Biochemist: What surface does the binder cover on this target, a phosphoesterase from Gammaproteobacteria?

Target sequence: MKTVNSISIISDTHGCINSNIVPYLKNTDMIIHAGDVMSTKIINDLKNYCNNVYVVAGNNDIPEFFNTNEDKNIISKLNKLERIKIGSNIITVTHGDTFGSQPSHDDLRKTFPDSKLIIYGHTHRQVCDQDYEPWVLNPGASGFTRNTDGGSCFMQIIINDKNIWTIKPYCFI

Starting binder: GPSFNEAIDLFFEWLKEKYPEEAQSYKRAPPNAVEKAFLEFLKDSGLEADYSDEDKNIIVHESMVFIRENL

Modelled complex:
């Protein structure tokens, strides 16, 4: 596996990736989608952008909510939890809907205590909580969003040669 | 034409007014069923020319989320 120096994190695309985010997805070592993809075309596009793609199922990624049997089959195979190992570190990814409408960071940390960081979605609000370990991140909504608090958002993790992990949040319009 | 947010709000109210007894079924509807209703809304409202296919896709998917949360 190629060394991972950049990770792009998106979520809650709701059927369309914001066009300002796409160039970053084409220039990254790993893509993580924290759920509510709502289109199999997005999954295919991400795999065309990057060889190293993880997608968890959100509460809107249920086979019944898709048109064709082919799409339903693809969606049914998405895991609700991904645990990604990078060196000695674990990234845990969950949509977060099973933790309520506003997932508690304490509950997430208690459930996944062996992680370096936990990524969730669902709330459409960008979060970078490095106050305690594991860190708790939410990239925000990465498609069109009705949330006017900063527009469409995503995050990058940059891992330098000294294994220092830097979180870079991005929001457009 | 109306903004995406305005279109979502107008479509939601139209759906409840047009199909008051069936509106709840849209909480579990797939995209093609929601799209069919949205296209009818555009026709009834004279907005058929206001949105590209990509715009319609965005509005339909956001409406699916909005309907599930508010009906």
């Amino acid at each position: 596996m190629k060394t991972v120096n950049s990770i792009s994190i998106i979520s809650d695309t709701h059927g369309c990736i914001n066009s300002n985010i796409v160039p970053y997805l084409k220039n990254t070592d790993m893509i993580i989608h924290a759920g509510d993809v709502m289109s199999t075309k997005i999954i295919n596009d991400l795999k065309n952008y990057c060889n190293n793609v993880y997608v968890v199922a959100g509460n809107n990624d249920i086979p019944e909510f898709f048109n064709t049997n082919e799409d339903k089959n693809i969606i049914s195979k998405l895991n609700k939890l991904e645990r990604i190992k990078i060196g000695s570190n674990i990234i845990t990814v969950t949509h977060g809907d099973t933790f309520g409408s506003q997932p508690s960071h304490d509950d997430l940390r208690k459930t996944f205590p062996d992680s370096k960081l936990i990524i969730y979605g669902h709330t459409h609000r960008q979060v970078c909580d490095q106050d305690y370990e594991p860190w708790v991140l939410n990239p925000g909504a990465s498609g069109f969003t009705r949330n006017t608090d900063g527009g469409s958002c995503f995050m990058q993790i940059i891992i330098n040669d000294k294994n220092i992990w830097t979180i870079k949040p991005y929001c457009f319009i | 034409g109306p903004s995406f947010n305005e279109a979502i709000d107008l479509f939601f109210e139209w759906l409840k007014e047009k199909y008051p007894e069936e509106a709840q079924s849209y909480k579990r509807a797939p995209p093609n069923a929601v799209e069919k209703a949205f296209l009818e809304f555009l026709k009834d409202s004279g907005l058929e020319a206001d949105y590209s296919d990509e715009d319609k896709n965005i509005i339909v998917h956001e409406s699916m989320v909005f309907i599930r949360e508010n009906l």

Structural biologist: Mostly loops. Binder helix 1 lies against the target's F144 and R146, helix 4 crosses target H14, M38 and N60, and helix 3 meets the target's stretch from F65 to N67. All structures and effects on binding here come from computation, not experiment.

Biochemist: What does F4L do in binder helix 1?

Structural biologist: F4 rests against target F144. With leucine, predicted affinity increases, and this becomes the running best. L4 keeps that contact and binder N5 also reaches F144, while binder F66 loses target R146. The smaller hydrophobic side chain may let the helix settle more comfortably.

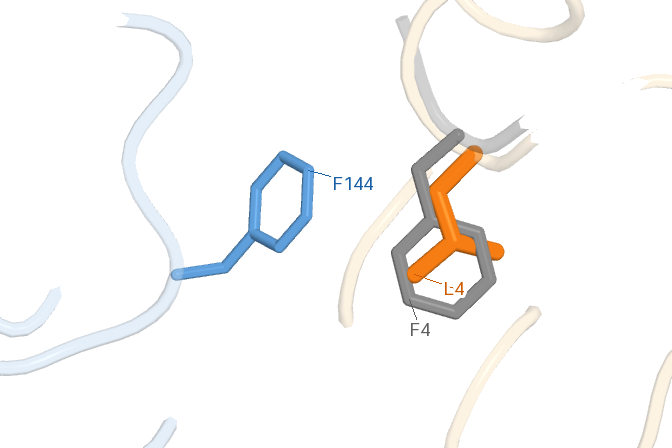
F4L beside target F144, with the old side chain gray, the new one orange and target residues blue. These views use one predicted model apiece and draw its polar contacts as dashes; a bond that most other predictions lack is treated as absent in the text.

Biochemist: How about P31K with H61Y?

Structural biologist: P31, in helix 3, touches target F66 and N67. H61, in helix 4, lies against target H14, G15 and M38, hydrogen bonding to the M38 backbone. The pair is predicted to strengthen binding and is carried forward. K31 forms a backbone-to-backbone hydrogen bond with target F65, plausibly because it has the amide hydrogen proline lacks. Y61 covers the same residues as histidine, without the hydrogen bond. Either edit could account for the gain.

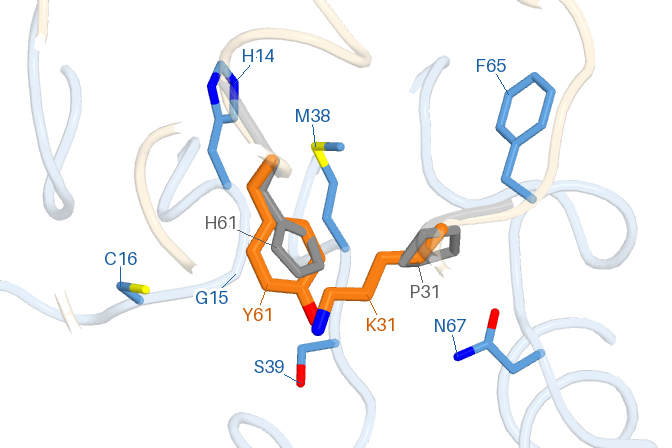
P31K and H61Y with target H14, M38, F65 and N67.

Biochemist: And V65I, in helix 4?

Structural biologist: V65 sits against target H14 and M38. The edit is predicted to be harmless, but brings no gain, so valine stays. Isoleucine touches the same residues, suggesting that either branched hydrophobic side chain fits.

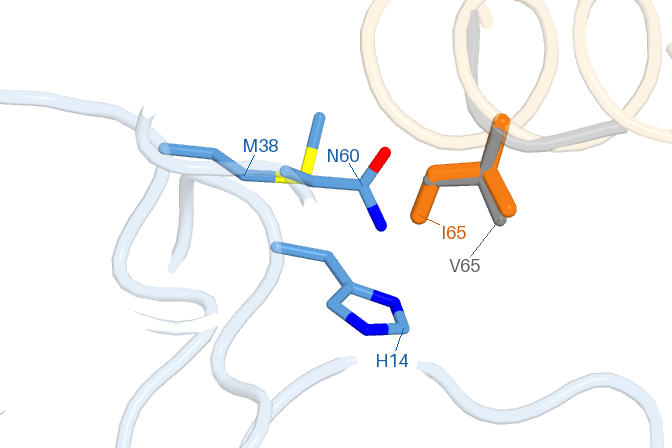
V65I with target H14, M38 and N60.

Biochemist: What if R28D reverses a charge in the binder's loop?

Structural biologist: R28 forms a salt bridge with target E64. Predicted affinity hardly moves, and the running best stands. Aspartate only grazes target E64 and F65, so the bridge seems to contribute little.

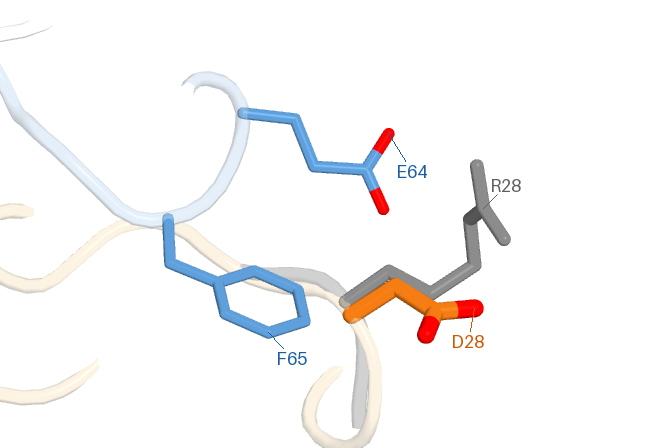
R28D near target E64 and F65.

Biochemist: What happens with I58N?

Structural biologist: I58, in helix 4, contacts target C16 and F144. The edit is expected to leave affinity about the same and is not kept. Asparagine retains only F144, so the C16 contact appears dispensable.

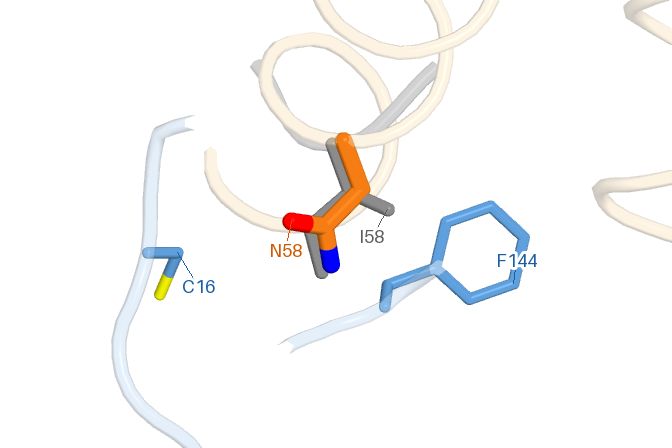
I58N with target C16 and F144.

Biochemist: Back in helix 1, what about N5D?

Structural biologist: N5 touches target F144 and hydrogen bonds to target R146. The prediction is essentially unchanged affinity, so asparagine remains. Aspartate makes a salt bridge with R146 but loses F144, and the two effects may cancel.

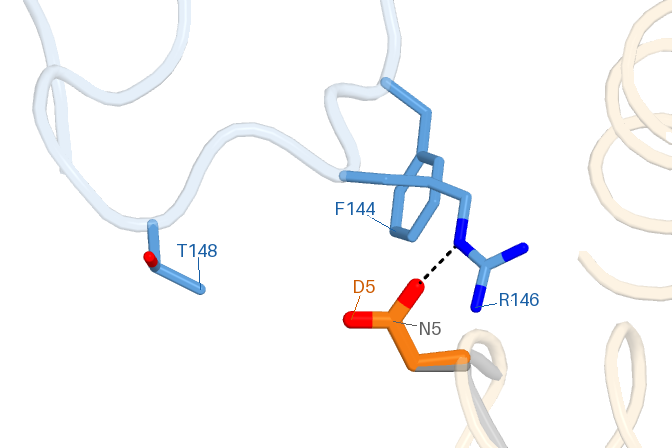
N5D with target F144, R146 and T148.

Biochemist: The next trial combines E62D and R68L in helix 4.

Structural biologist: E62 hydrogen bonds to target H14 and lies against it and F144. R68 hydrogen bonds to target N60 and touches target F65. Together the edits are predicted to be harmful and are dropped. D62 bonds to target H14 and T145 but leaves F144, as do binder L4 and N5. L68 keeps only F65. Weaker coverage of F144 might explain the loss, though neither edit is isolated.

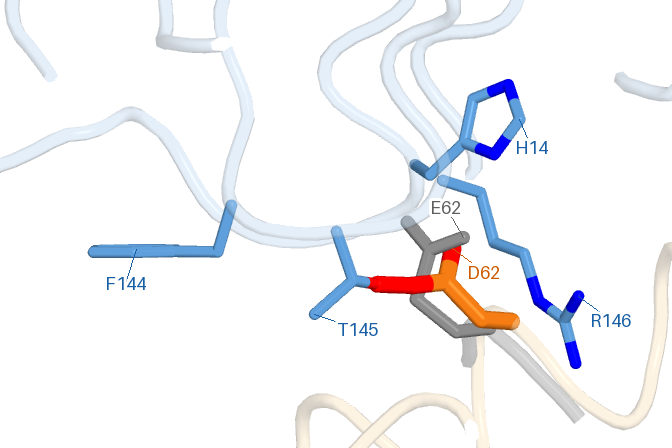
E62D with target H14, F144, T145 and R146.

Biochemist: Does the binder's F66L matter?

Structural biologist: In the running best, this helix 4 phenylalanine only brushes target R146. Leucine is predicted to be neutral and is not adopted. It stays equally distant, so the position probably offers the interface little.

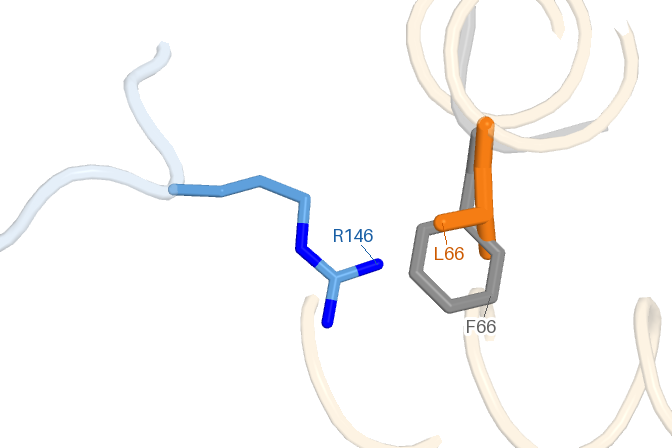
F66L near target R146.

Biochemist: What about R68H alone?

Structural biologist: R68 again starts with its bond to target N60 and its contact with target F65. Histidine is expected to enhance affinity, giving a new running best. It keeps F65 without the hydrogen bond, while binder M64 shifts from target M38 to F65 and binder V65 gains N60. A compact ring may suit the aromatic neighbor. Similar new contacts appear in the trial containing R68L, however, so they cannot alone explain the gain.

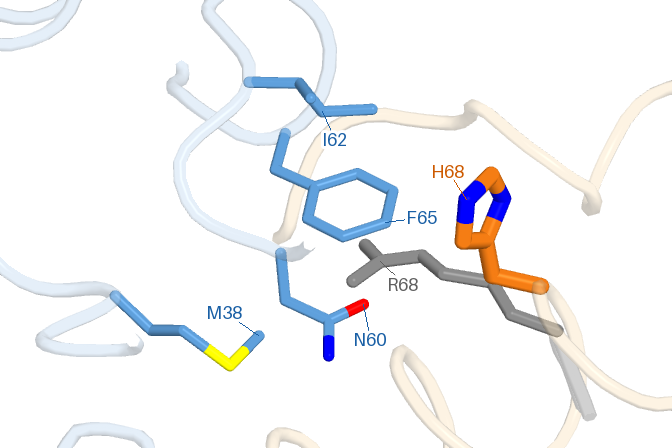
R68H with target M38, N60, I62 and F65.

Biochemist: And R28M in the loop?

Structural biologist: R28 still has its salt bridge to target E64. Methionine makes no appreciable difference to predicted affinity and is set aside. It lies against target I62 and E64, again suggesting that the charge is optional.

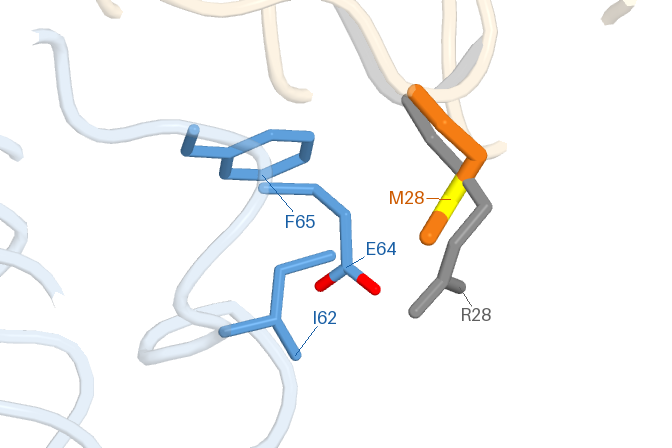
R28M with target I62, E64 and F65.

Biochemist: How do N57R and E69T fare together?

Structural biologist: Both are peripheral in helix 4, with N57 skimming target C16 and E69 skimming target N59 and N60. Predicted affinity decreases, so neither is kept. R57 remains marginal, T69 has no stable contact, and binder I58 loses C16. Since I58N tolerates losing C16, the contacts do not explain this result.

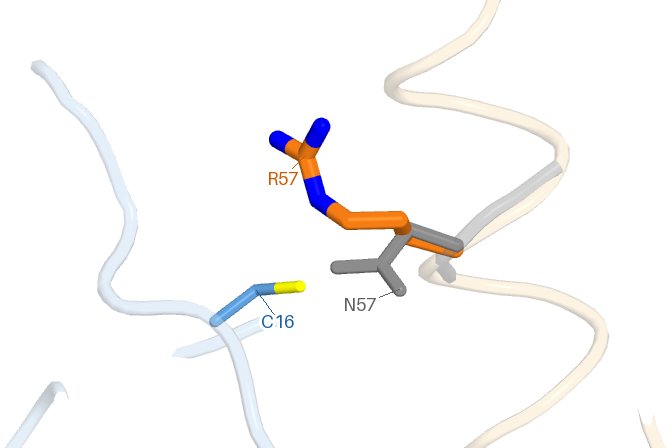
N57R near target C16.

Biochemist: What does a polar edit, V65Q, do?

Structural biologist: V65 now nestles against target H14, M38 and N60. Glutamine is predicted to weaken binding and is discarded. It hydrogen bonds to H14 and still touches N60, but loses M38. As isoleucine is tolerated, hydrophobic contact with that methionine likely matters more than the new bond.

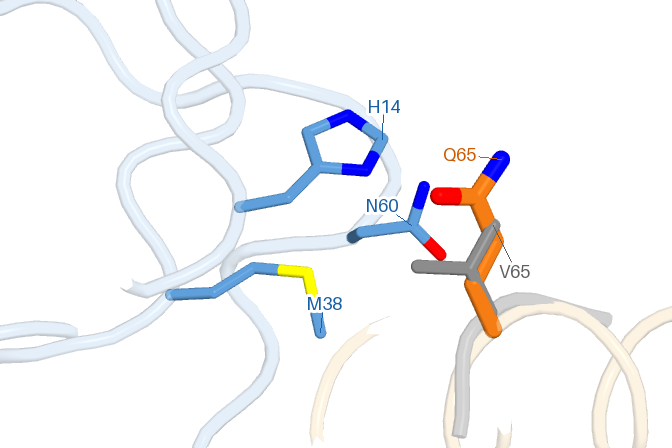
V65Q with target H14, M38 and N60.

Biochemist: What about K31M with N32Y in helix 3?

Structural biologist: K31 makes backbone hydrogen bonds with target F65 and N67, while N32 touches N67 and shares a backbone hydrogen bond with it. The combination is expected to reduce affinity, and the running best holds. M31 and Y32 preserve all these contacts, leaving the cause, and the edit responsible, unclear.

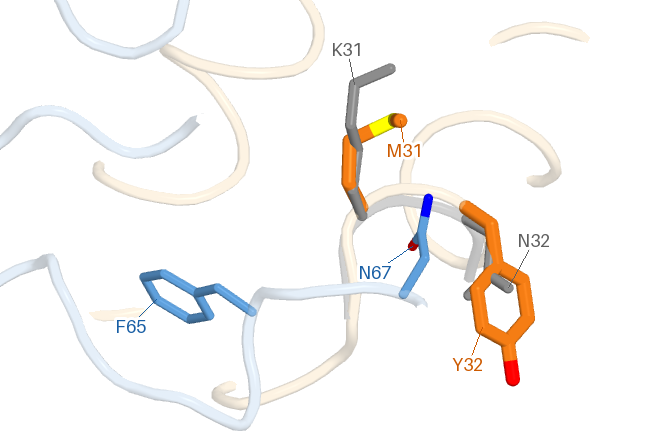
K31M and N32Y with target F65 and N67.

Biochemist: And A29L with E62F?

Structural biologist: Loop residue A29 is only just within reach of target E64 and F65, while binder E62 bonds to target H14 and touches F144. Predicted affinity decreases sharply, and both edits are dropped. The binder cannot be placed reliably, so there are no new contacts to interpret. A bulky ring unable to make glutamate's hydrogen bond may disrupt the H14 site, but A29L could also contribute.

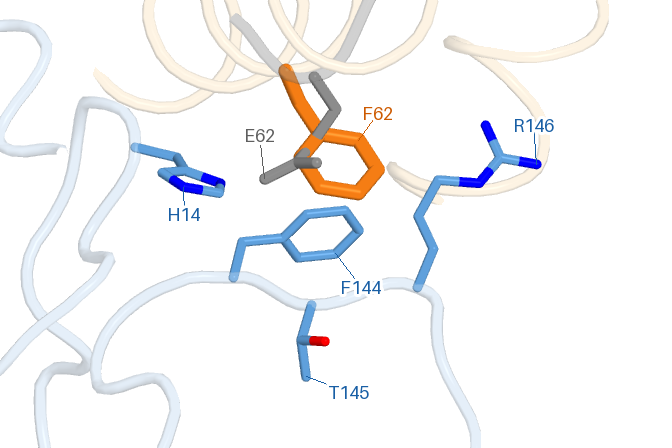
E62F with target H14, F144, T145 and R146.

Biochemist: How does I58L compare?

Structural biologist: I58 spans target C16 and F144. Leucine is predicted to be harmless without helping, so isoleucine stays. It touches both residues too, and together with asparagine suggests a permissive position.

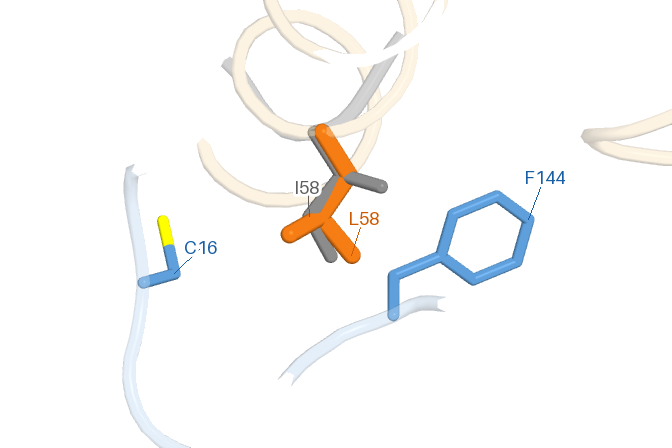
I58L with target C16 and F144.

Biochemist: What does R28V give?

Structural biologist: It replaces the arginine paired with target E64. Predicted affinity is much the same, and the edit is not retained. Valine touches E64 without a salt bridge, so this loop position apparently accepts varied chemistry.

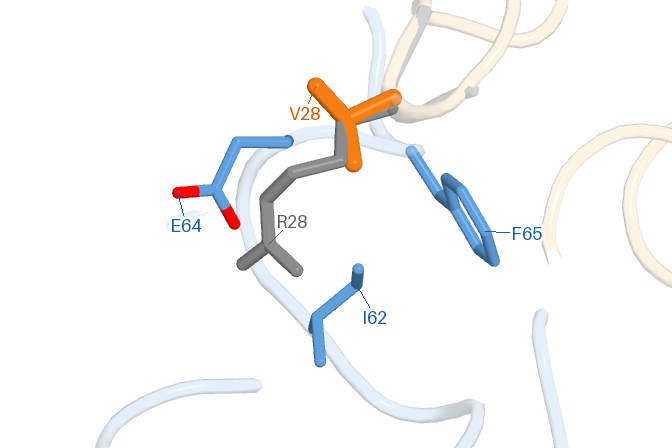
R28V with target I62, E64 and F65.

Biochemist: Which design comes out best overall?

Structural biologist: The one carrying F4L, P31K, H61Y and R68H. Its predicted affinity is far higher than the starting binder's, and its interface is modelled with confidence.

Final binder: GPSLNEAIDLFFEWLKEKYPEEAQSYKRAPKNAVEKAFLEFLKDSGLEADYSDEDKNIIVYESMVFIHENL

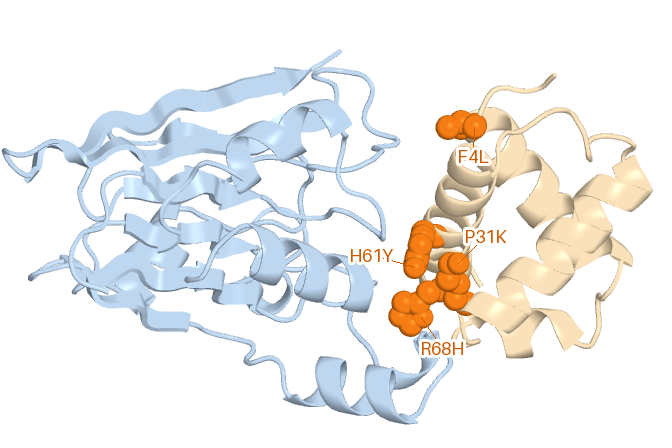
The final complex, with the target pale blue, the binder pale orange and side chains that differ from the start as orange spheres.

Biochemist: So what does this target want from a binder?

Structural biologist: The predictions favor leucine over phenylalanine at binder position 4, against target F144, and histidine over arginine at 68, against target F65. At binder position 65 they favor a branched hydrophobic side chain beside target H14 and M38. Binder K31 and Y61 are favored as a pair, providing backbone bonding to target F65 and an aromatic ring over H14 and M38. Binder E62, bonded to H14, looks worth keeping, although it changes only alongside other edits. Binder N5, I8 and D9 engage target R146, though I8 and D9 go untested.

Binder positions 28, 58 and 66 tolerate the replacements tried, and salt bridges gained or lost at 5 and 28 change little. The predictions argue against glutamine at binder position 65, against the pairs E62D with R68L, N57R with E69T and K31M with N32Y, and most strongly against A29L with E62F.